Engineer: The target is bacterial translation initiation factor IF-3: MPPRRRRSRYAPPEKERYRVNNRIRIKEVFLIGPEGRQVGVVPTAEALRMAQEAGLDLVEVAPQSRPPVCKILDYGRFKYEQKKKQSRSKSASSILKELRVRPKIDDHDLEIKIRKAREFLEAGHKVQITCLFRGREMVYQNLGRDVLMKVVEALADLARVERPPRMEGRRMNILLGRKSG

The starting minibinder is: GPEEEAEARATLRELLEEIGMPPENAEKLPPSYVAAIMPLKELREMSDHPEEMREGIKAFIEWALEQQ

Backbone model:
Amino acid sequence: MPPRRRRSRYAPPEKERYRVNNRIRIKEVFLIGPEGRQVGVVPTAEALRMAQEAGLDLVEVAPQSRPPVCKILDYGRFKYEQKKKQSRSKSASSILKELRVRPKIDDHDLEIKIRKAREFLEAGHKVQITCLFRGREMVYQNLGRDVLMKVVEALADLARVERPPRMEGRRMNILLGRKSG
Amino acid sequence: GPEEEAEARATLRELLEEIGMPPENAEKLPPSYVAAIMPLKELREMSDHPEEMREGIKAFIEWALEQQ
């Protein structure tokens, strides 16, 4: 028997990652109708009845919310769309790009970095901007934060901050992604 | 986790701006309400009815703020 096993066994409970129909045991849910219109907080029995009348399924799409958020939708299509999105996000074209700056980067070099970050974001990548501190530069953390915020400001038209500036060792990192829509 | 919550809250700030509400309202929602933001965004992205989903997301956010 080979000693190493890959993730040959996917996680079976995640195959049914969503509670559907009668598996939703909580008393009340925030219900979203089949086309997206909000119905509001209703008893789960009522939500289930509405899904059955529409010929669709009741799916607990946000189980950690209180109350949980449920939507009336075609679960088969929903699973297909989820699987397709997961395959697309595993594409090599959607990757994390890193750009490095120093706390005392001059304006010309910073402009070059901003232009590169814009190119990566336009191509559908996420961009991590890393401010690297060397030696005594650790006293310039405010300056490094200012540089990162300049990058955010310059890219505000197409980017959102997915993770705010955070020190990790001698590095201050920020994660940018493309805005939706 | 804290990283997932921060991402959801950043997304909530963007959604608040999109629907014409003050983005600082994102800080008024406890984590239990913020937990719905990423699933709802994903549903909108998959929807054949994105404007209806936008209305649904807006209504959820308004309702959640009223619970505070």

Analyst: All structures here, and all verdicts on whether binding rises, falls or holds, are computed rather than measured.

Engineer: The first mutant changes M to H at position 53 and A to Y at 59, in binder helix 4. M53 touches target I32, G36 and K71, and A59 touches target Q38. Is it a poorer binder than the start?

Analyst: Yes, it is predicted to be poorer, so the start remains the working design. The binder repositions, and Y59 reaches target F30, Q38, V39 and G40, but H53 keeps only K71. Losing methionine's hydrophobic contact with I32 may be the cost, though neither mutation is isolated.

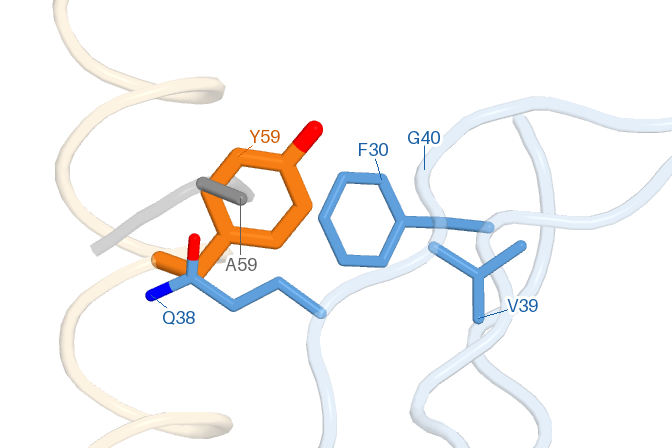
A to Y at 59 beside target F30, Q38, V39 and G40, with the old side chain gray, the new orange and target residues blue. In every panel, a dashed line is a polar contact in that particular model; the text goes by what most predictions agree on, which may be fewer bonds.

Engineer: Suppose P to A were introduced at position 39, where binder helix 3 rests against target A62. What would happen to binding?

Analyst: It would likely improve greatly, and this becomes the working design. A39 only grazes target V61, A62 and Q64, but the binder resettles, bringing its Y33 against target S65 and R66, and its L40 against A62. Proline disrupts helical hydrogen bonding, so alanine probably lets the helix seat better.

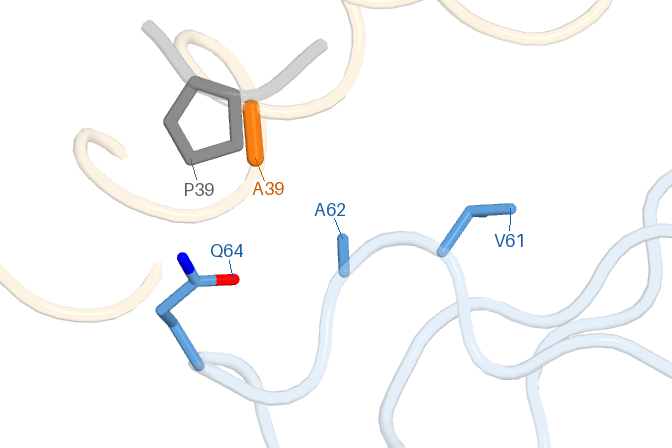
P to A at 39 near target V61, A62 and Q64, with the old binder overlaid on the new pose.

Engineer: Binder L40 nestles against target V61, A62 and V69. Can you tell me whether L to Y there improves or worsens binding?

Analyst: Worsens it severely, by prediction, and no reliable bound arrangement emerges. This hydrophobic patch on the target's strands probably lacks room for a large ring with a polar tip.

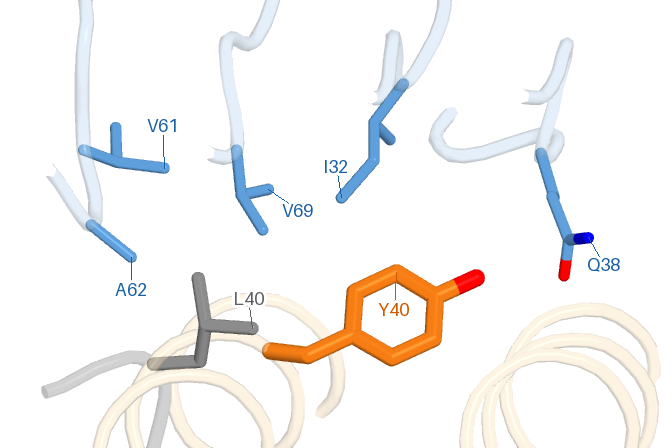
L to Y at 40, with target I32, Q38, V61, A62 and V69.

Engineer: In helix 4, binder W63 lies against target F30, V41 and P67. Is the W to Y mutant a poorer binder than the working design?

Analyst: No, it is predicted to be equivalent, and isn't kept. The binder moves, but tyrosine meets the same residues, suggesting that either aromatic can cover this nonpolar surface.

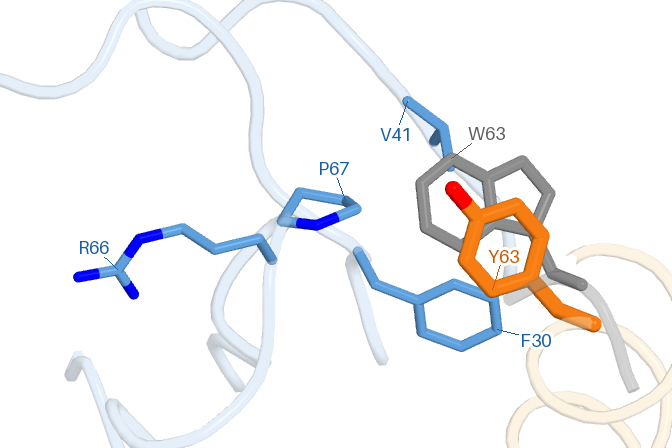
W to Y at 63, with target F30, V41, R66 and P67.

Engineer: Binder E52 touches target E35 and G36, hydrogen-bonds to the G36 backbone and forms a salt bridge with K71. What would E to D do?

Analyst: Probably little at all, so the working design stands. The shorter aspartate retains only the E35 contact, which suggests those polar links add little, perhaps because water competes for them.

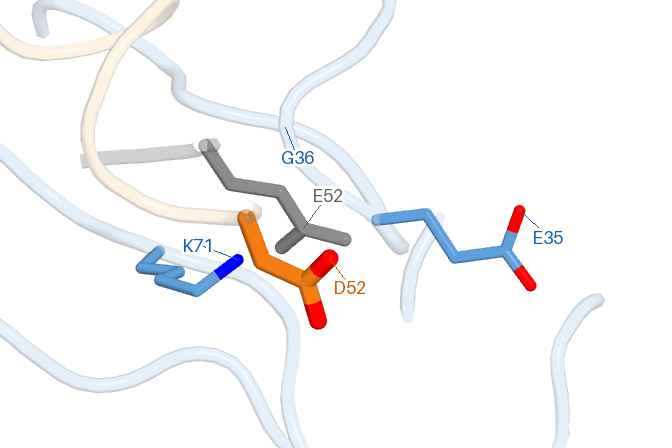
E to D at 52, with target E35, G36 and K71.

Engineer: Does A to Y at position 10 help or hurt? That alanine, in binder helix 1, just brushes target I112.

Analyst: Neither; it looks neutral in the prediction and is left behind. The binder shifts and tyrosine merely skims target V161, so the position seems peripheral.

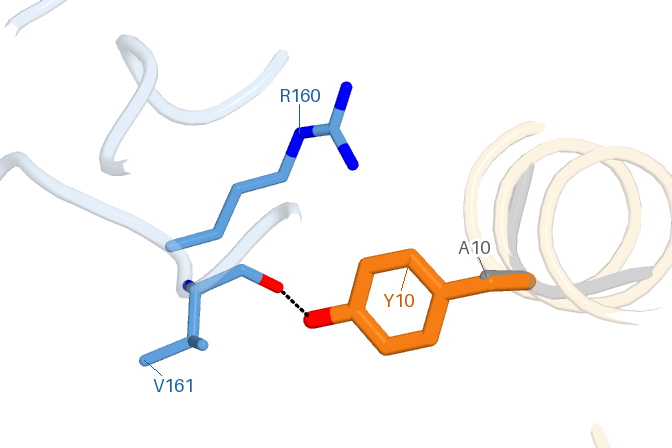
A to Y at 10 near target R160 and V161, with the old binder overlaid on the new pose.

Engineer: Binder A36, in helix 3, lightly touches target A62, Q64 and S65. Is A to T there a poorer binder?

Analyst: Yes, far poorer in the model. Yet threonine contacts target A62, S65 and V69 and hydrogen-bonds to the S65 backbone. Those gains don't explain the drop. A beta-branched side chain may crowd this close approach or strain the helix.

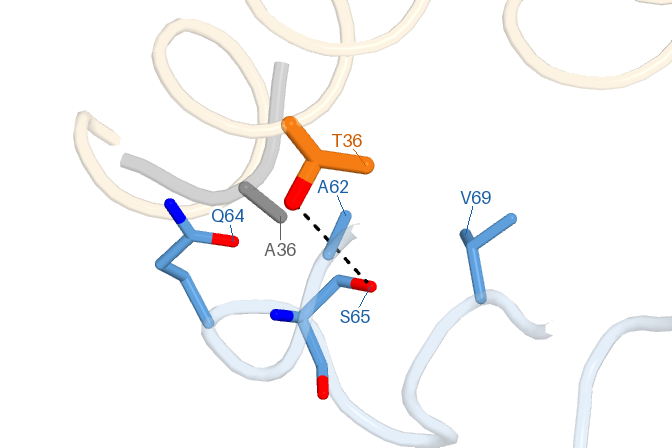
A to T at 36, with target A62, Q64, S65 and V69.

Engineer: Suppose we pair R to E at position 13 with D to P at 48. Binder R13 has no lasting target contact, and D48, in a loop, sits near the like-charged target E81. What happens?

Analyst: Binding probably changes little, and neither is kept. The binder repositions, with E13 forming a salt bridge to target R134 and a hydrogen bond to the G135 backbone, while P48 has no regular partner. Even favorable-looking charge changes bring no net gain here.

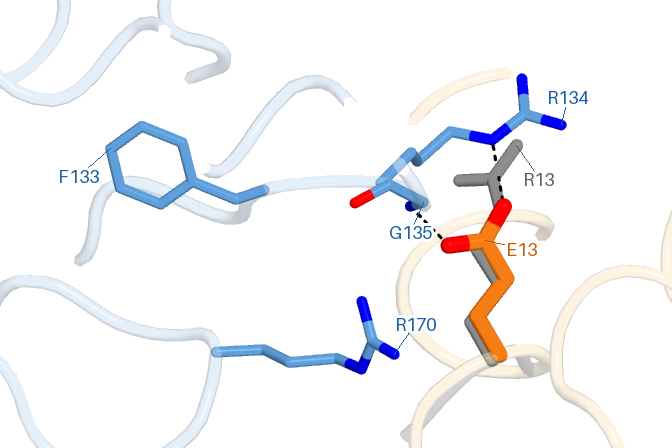
R to E at 13 near target F133, R134, G135 and R170, with the old binder overlaid on the new pose.

Engineer: Binder F60, in helix 4, presses against target F30, S65 and V69. Is F to L better or worse for binding?

Analyst: Much worse, as predicted. Leucine still meets F30 and V69 but loses S65, and binder L40 slips off target A62. The broad aromatic ring apparently fills this space as a smaller hydrophobic group cannot.

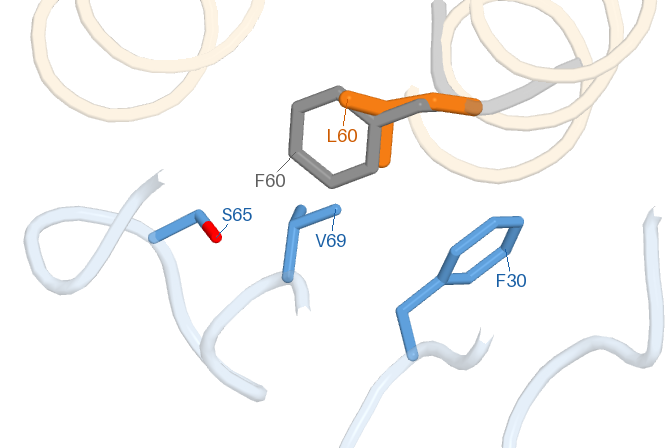
F to L at 60, with target F30, S65 and V69.

Engineer: Now combine F to L at 60 with E to F at position 3, where the binder's glutamate grazes target R115. Is that a poorer binder?

Analyst: Yes, it is predicted to be far poorer. F3 finds no stable partner, and L60 again misses target S65. The mutation at 60, damaging by itself, is probably enough to account for this.

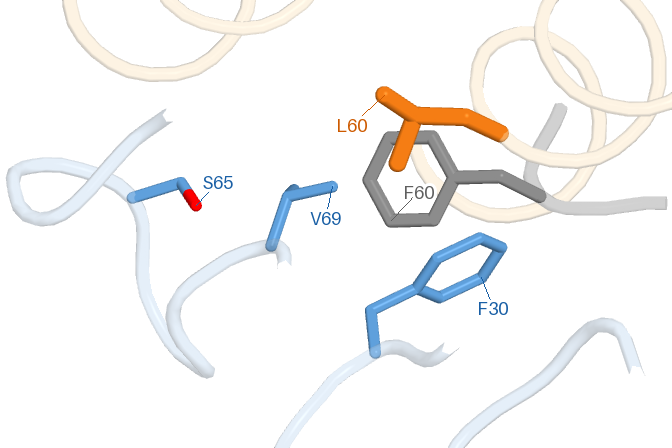
F to L at 60 in the double mutant, with target F30, S65 and V69.

Engineer: What would Y to D at position 33 do together with L to F at 40? Binder Y33 touches target S65 and hydrogen-bonds to the R66 backbone, while L40 sits on target V61, A62 and V69.

Analyst: Binding would probably weaken drastically, and the model cannot place the binder with confidence. A ring at 40 may again be too bulky, but losing Y33 could also contribute.

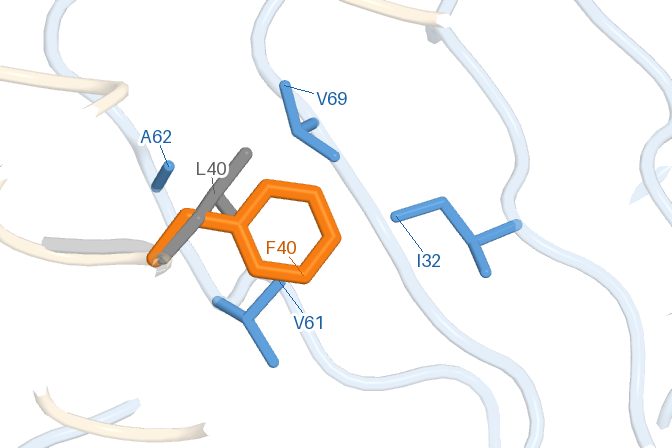
L to F at 40 near target I32, V61, A62 and V69, with the mutant overlaid on the working design's pose.

Engineer: Take Y to K at that same position 33, plus A to L at 35, where the binder's alanine touches target Q64. Does that improve or worsen binding?

Analyst: Worsens it, according to the prediction. K33 keeps the hydrogen bond to target R66's backbone but loses S65, and L35 makes no consistent contact. Tyrosine's ring may matter beyond that bond, although either mutation could be responsible.

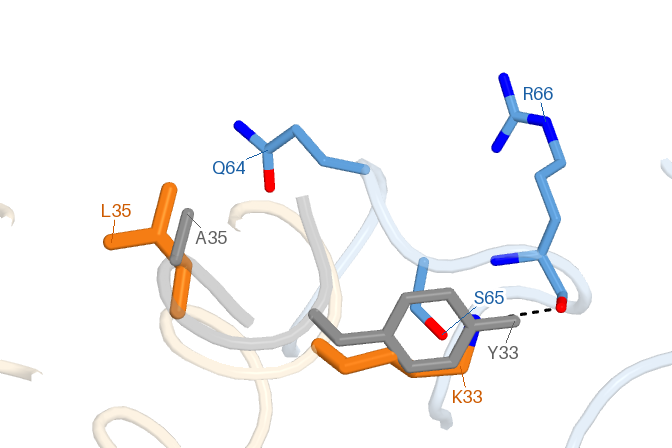
Y to K at 33 and A to L at 35, with target Q64, S65 and R66.

Engineer: Back at binder E3, which skims target R115, is E to P a poorer binder?

Analyst: No, an equivalent one by prediction, and the working design stays. Proline makes no lasting target contact. Unlike at 39, it sits near the start of the chain, where a helix generally tolerates it.

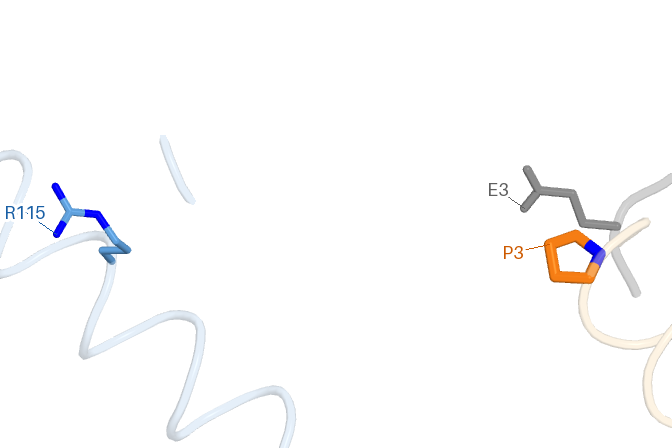
E to P at 3, with target R115.

Engineer: Suppose helix 1 gets A to I at position 10 and E to Q at 14. Binder A10 brushes target I112, and E14 has a salt bridge with target K113. What would happen?

Analyst: Probably little change in binding, so neither carries forward. The binder shifts, I10 has no steady partner, and Q14 hydrogen-bonds to target R160 instead. This helix seems to trade contacts at little cost.

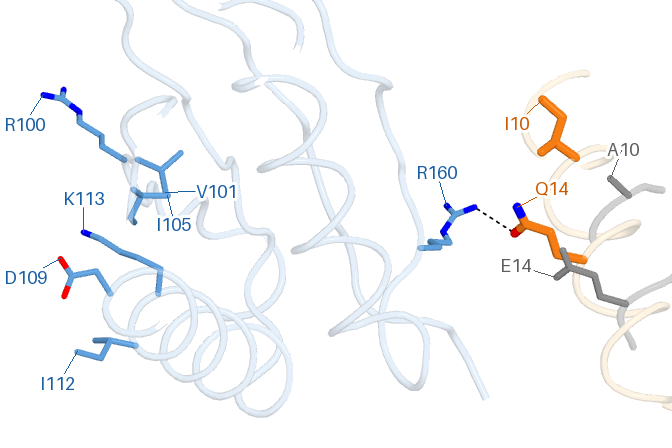
A to I at 10 and E to Q at 14, with target R100, V101, I105, D109, I112, K113 and R160.

Engineer: Can you tell me whether F to R at position 60 helps or hurts? It replaces the binder's ring against target F30, S65 and V69.

Analyst: It is expected to hurt badly, and no dependable complex is found. Arginine would put a charge into a largely nonpolar site. Together with leucine, this points to a need for both aromatic shape and hydrophobicity.

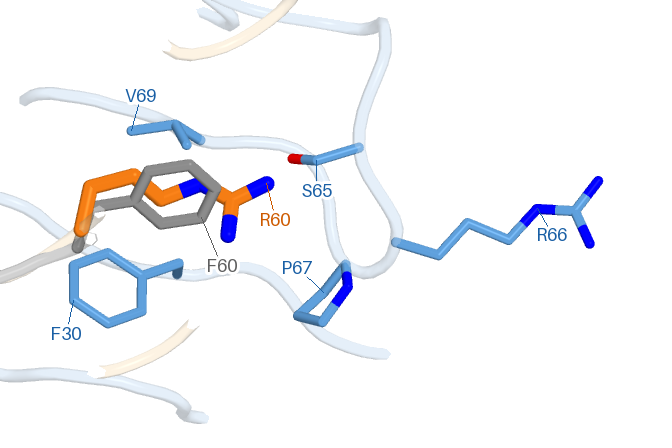
F to R at 60 near target F30, S65, R66, P67 and V69, with the mutant overlaid on the working design's pose.

Engineer: Binder G56, in helix 4, makes only faint contact with target F30 and I32. Is G to A a poorer binder?

Analyst: No, it is predicted to be better, and becomes the working design. The added methyl sits against target I32, probably filling a small gap. Alanine also favors a helix more than glycine does.

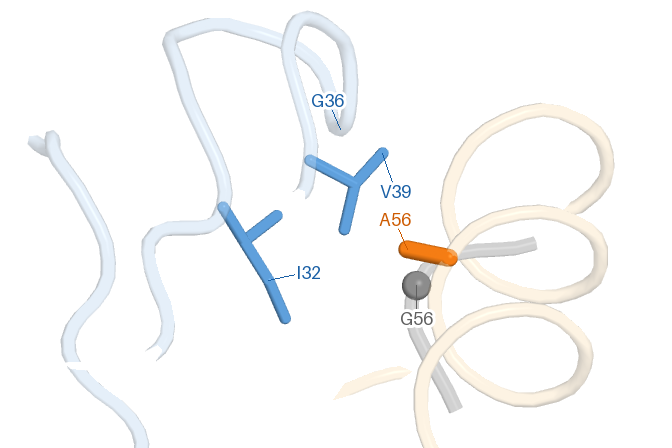
G to A at 56, with target I32, G36 and V39.

Engineer: Suppose we add A to M at position 35 and W to Y at 63. Binder A35 touches target Q64, and W63 covers target F30, V41 and P67. What happens to binding?

Analyst: It would likely improve, and both join the working design. Each new residue keeps its predecessor's partners, while a shift brings binder M53 against target G36 and binder A56 against target Q38. Tyrosine alone looked neutral earlier, which hints at methionine, but the background differed, so the credit stays with the pair.

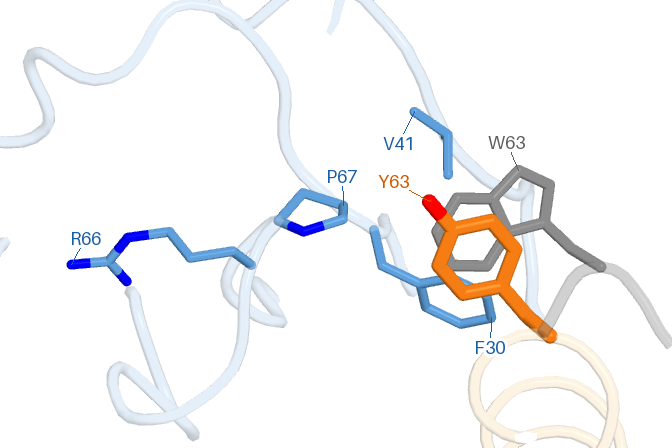
W to Y at 63 in the double mutant, with target F30, V41, R66 and P67.

Engineer: Binder A56 now touches target I32 and Q38. Does A to G there improve or worsen binding?

Analyst: Worsens it sharply in the prediction, so alanine stays. Glycine only brushes target I32 and G36. Reversing the mutation supports the idea that this methyl secures helix 4 against the target.

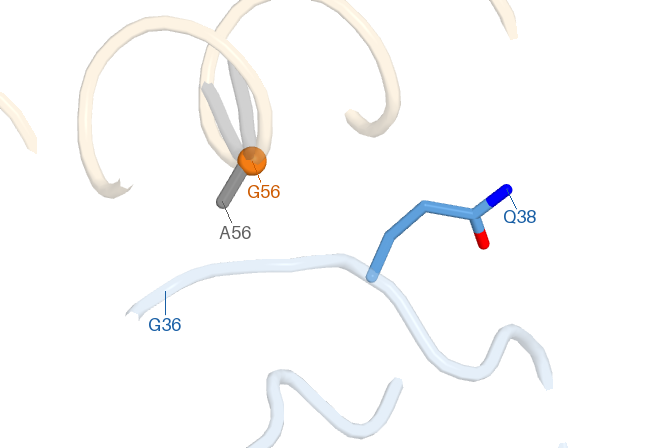
A to G at 56 near target G36 and Q38, with the old binder overlaid on the new pose.

Engineer: Which design comes out best overall?

Analyst: The one with A to M at 35, P to A at 39, G to A at 56 and W to Y at 63, predicted to bind far better than the start: GPEEEAEARATLRELLEEIGMPPENAEKLPPSYVMAIMALKELREMSDHPEEMREAIKAFIEYALEQQ

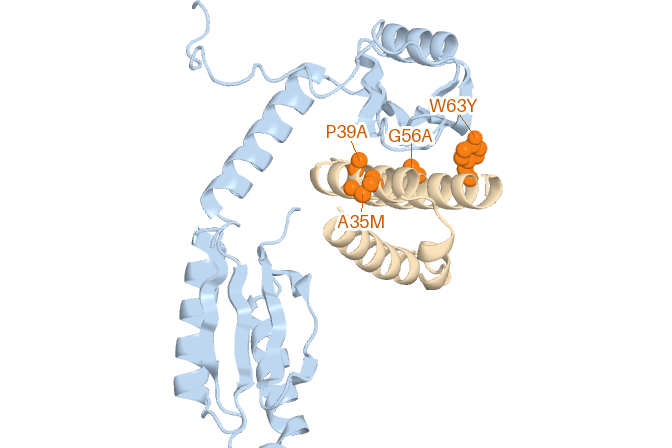
The final complex, with the target pale blue, the binder pale orange and side chains that differ from the start as orange spheres.

Engineer: So what does this target want from a binder?

Analyst: The predictions favor binder helices 3 and 4 fitted closely over the target's hydrophobic strands, around F30, I32, V61, A62 and V69. On the binder, they favor leucine at 40, phenylalanine at 60, tryptophan or tyrosine at 63, and small, helix-friendly alanines at 36, 39 and 56. Tyrosine at 33 and methionines at 35 and 53 also look useful, though that evidence comes from paired mutations. Binder L43 and M46 extend the modelled interface to target F78, but are never varied.

The predictions disfavor proline at 39, glycine at 56, threonine at 36, bulky rings at 40, and a smaller or charged residue at 60. The mutations in helix 1, and the loss of binder E52's salt bridge, make little computed difference, so snug nonpolar fit appears to matter more than extra polar contacts.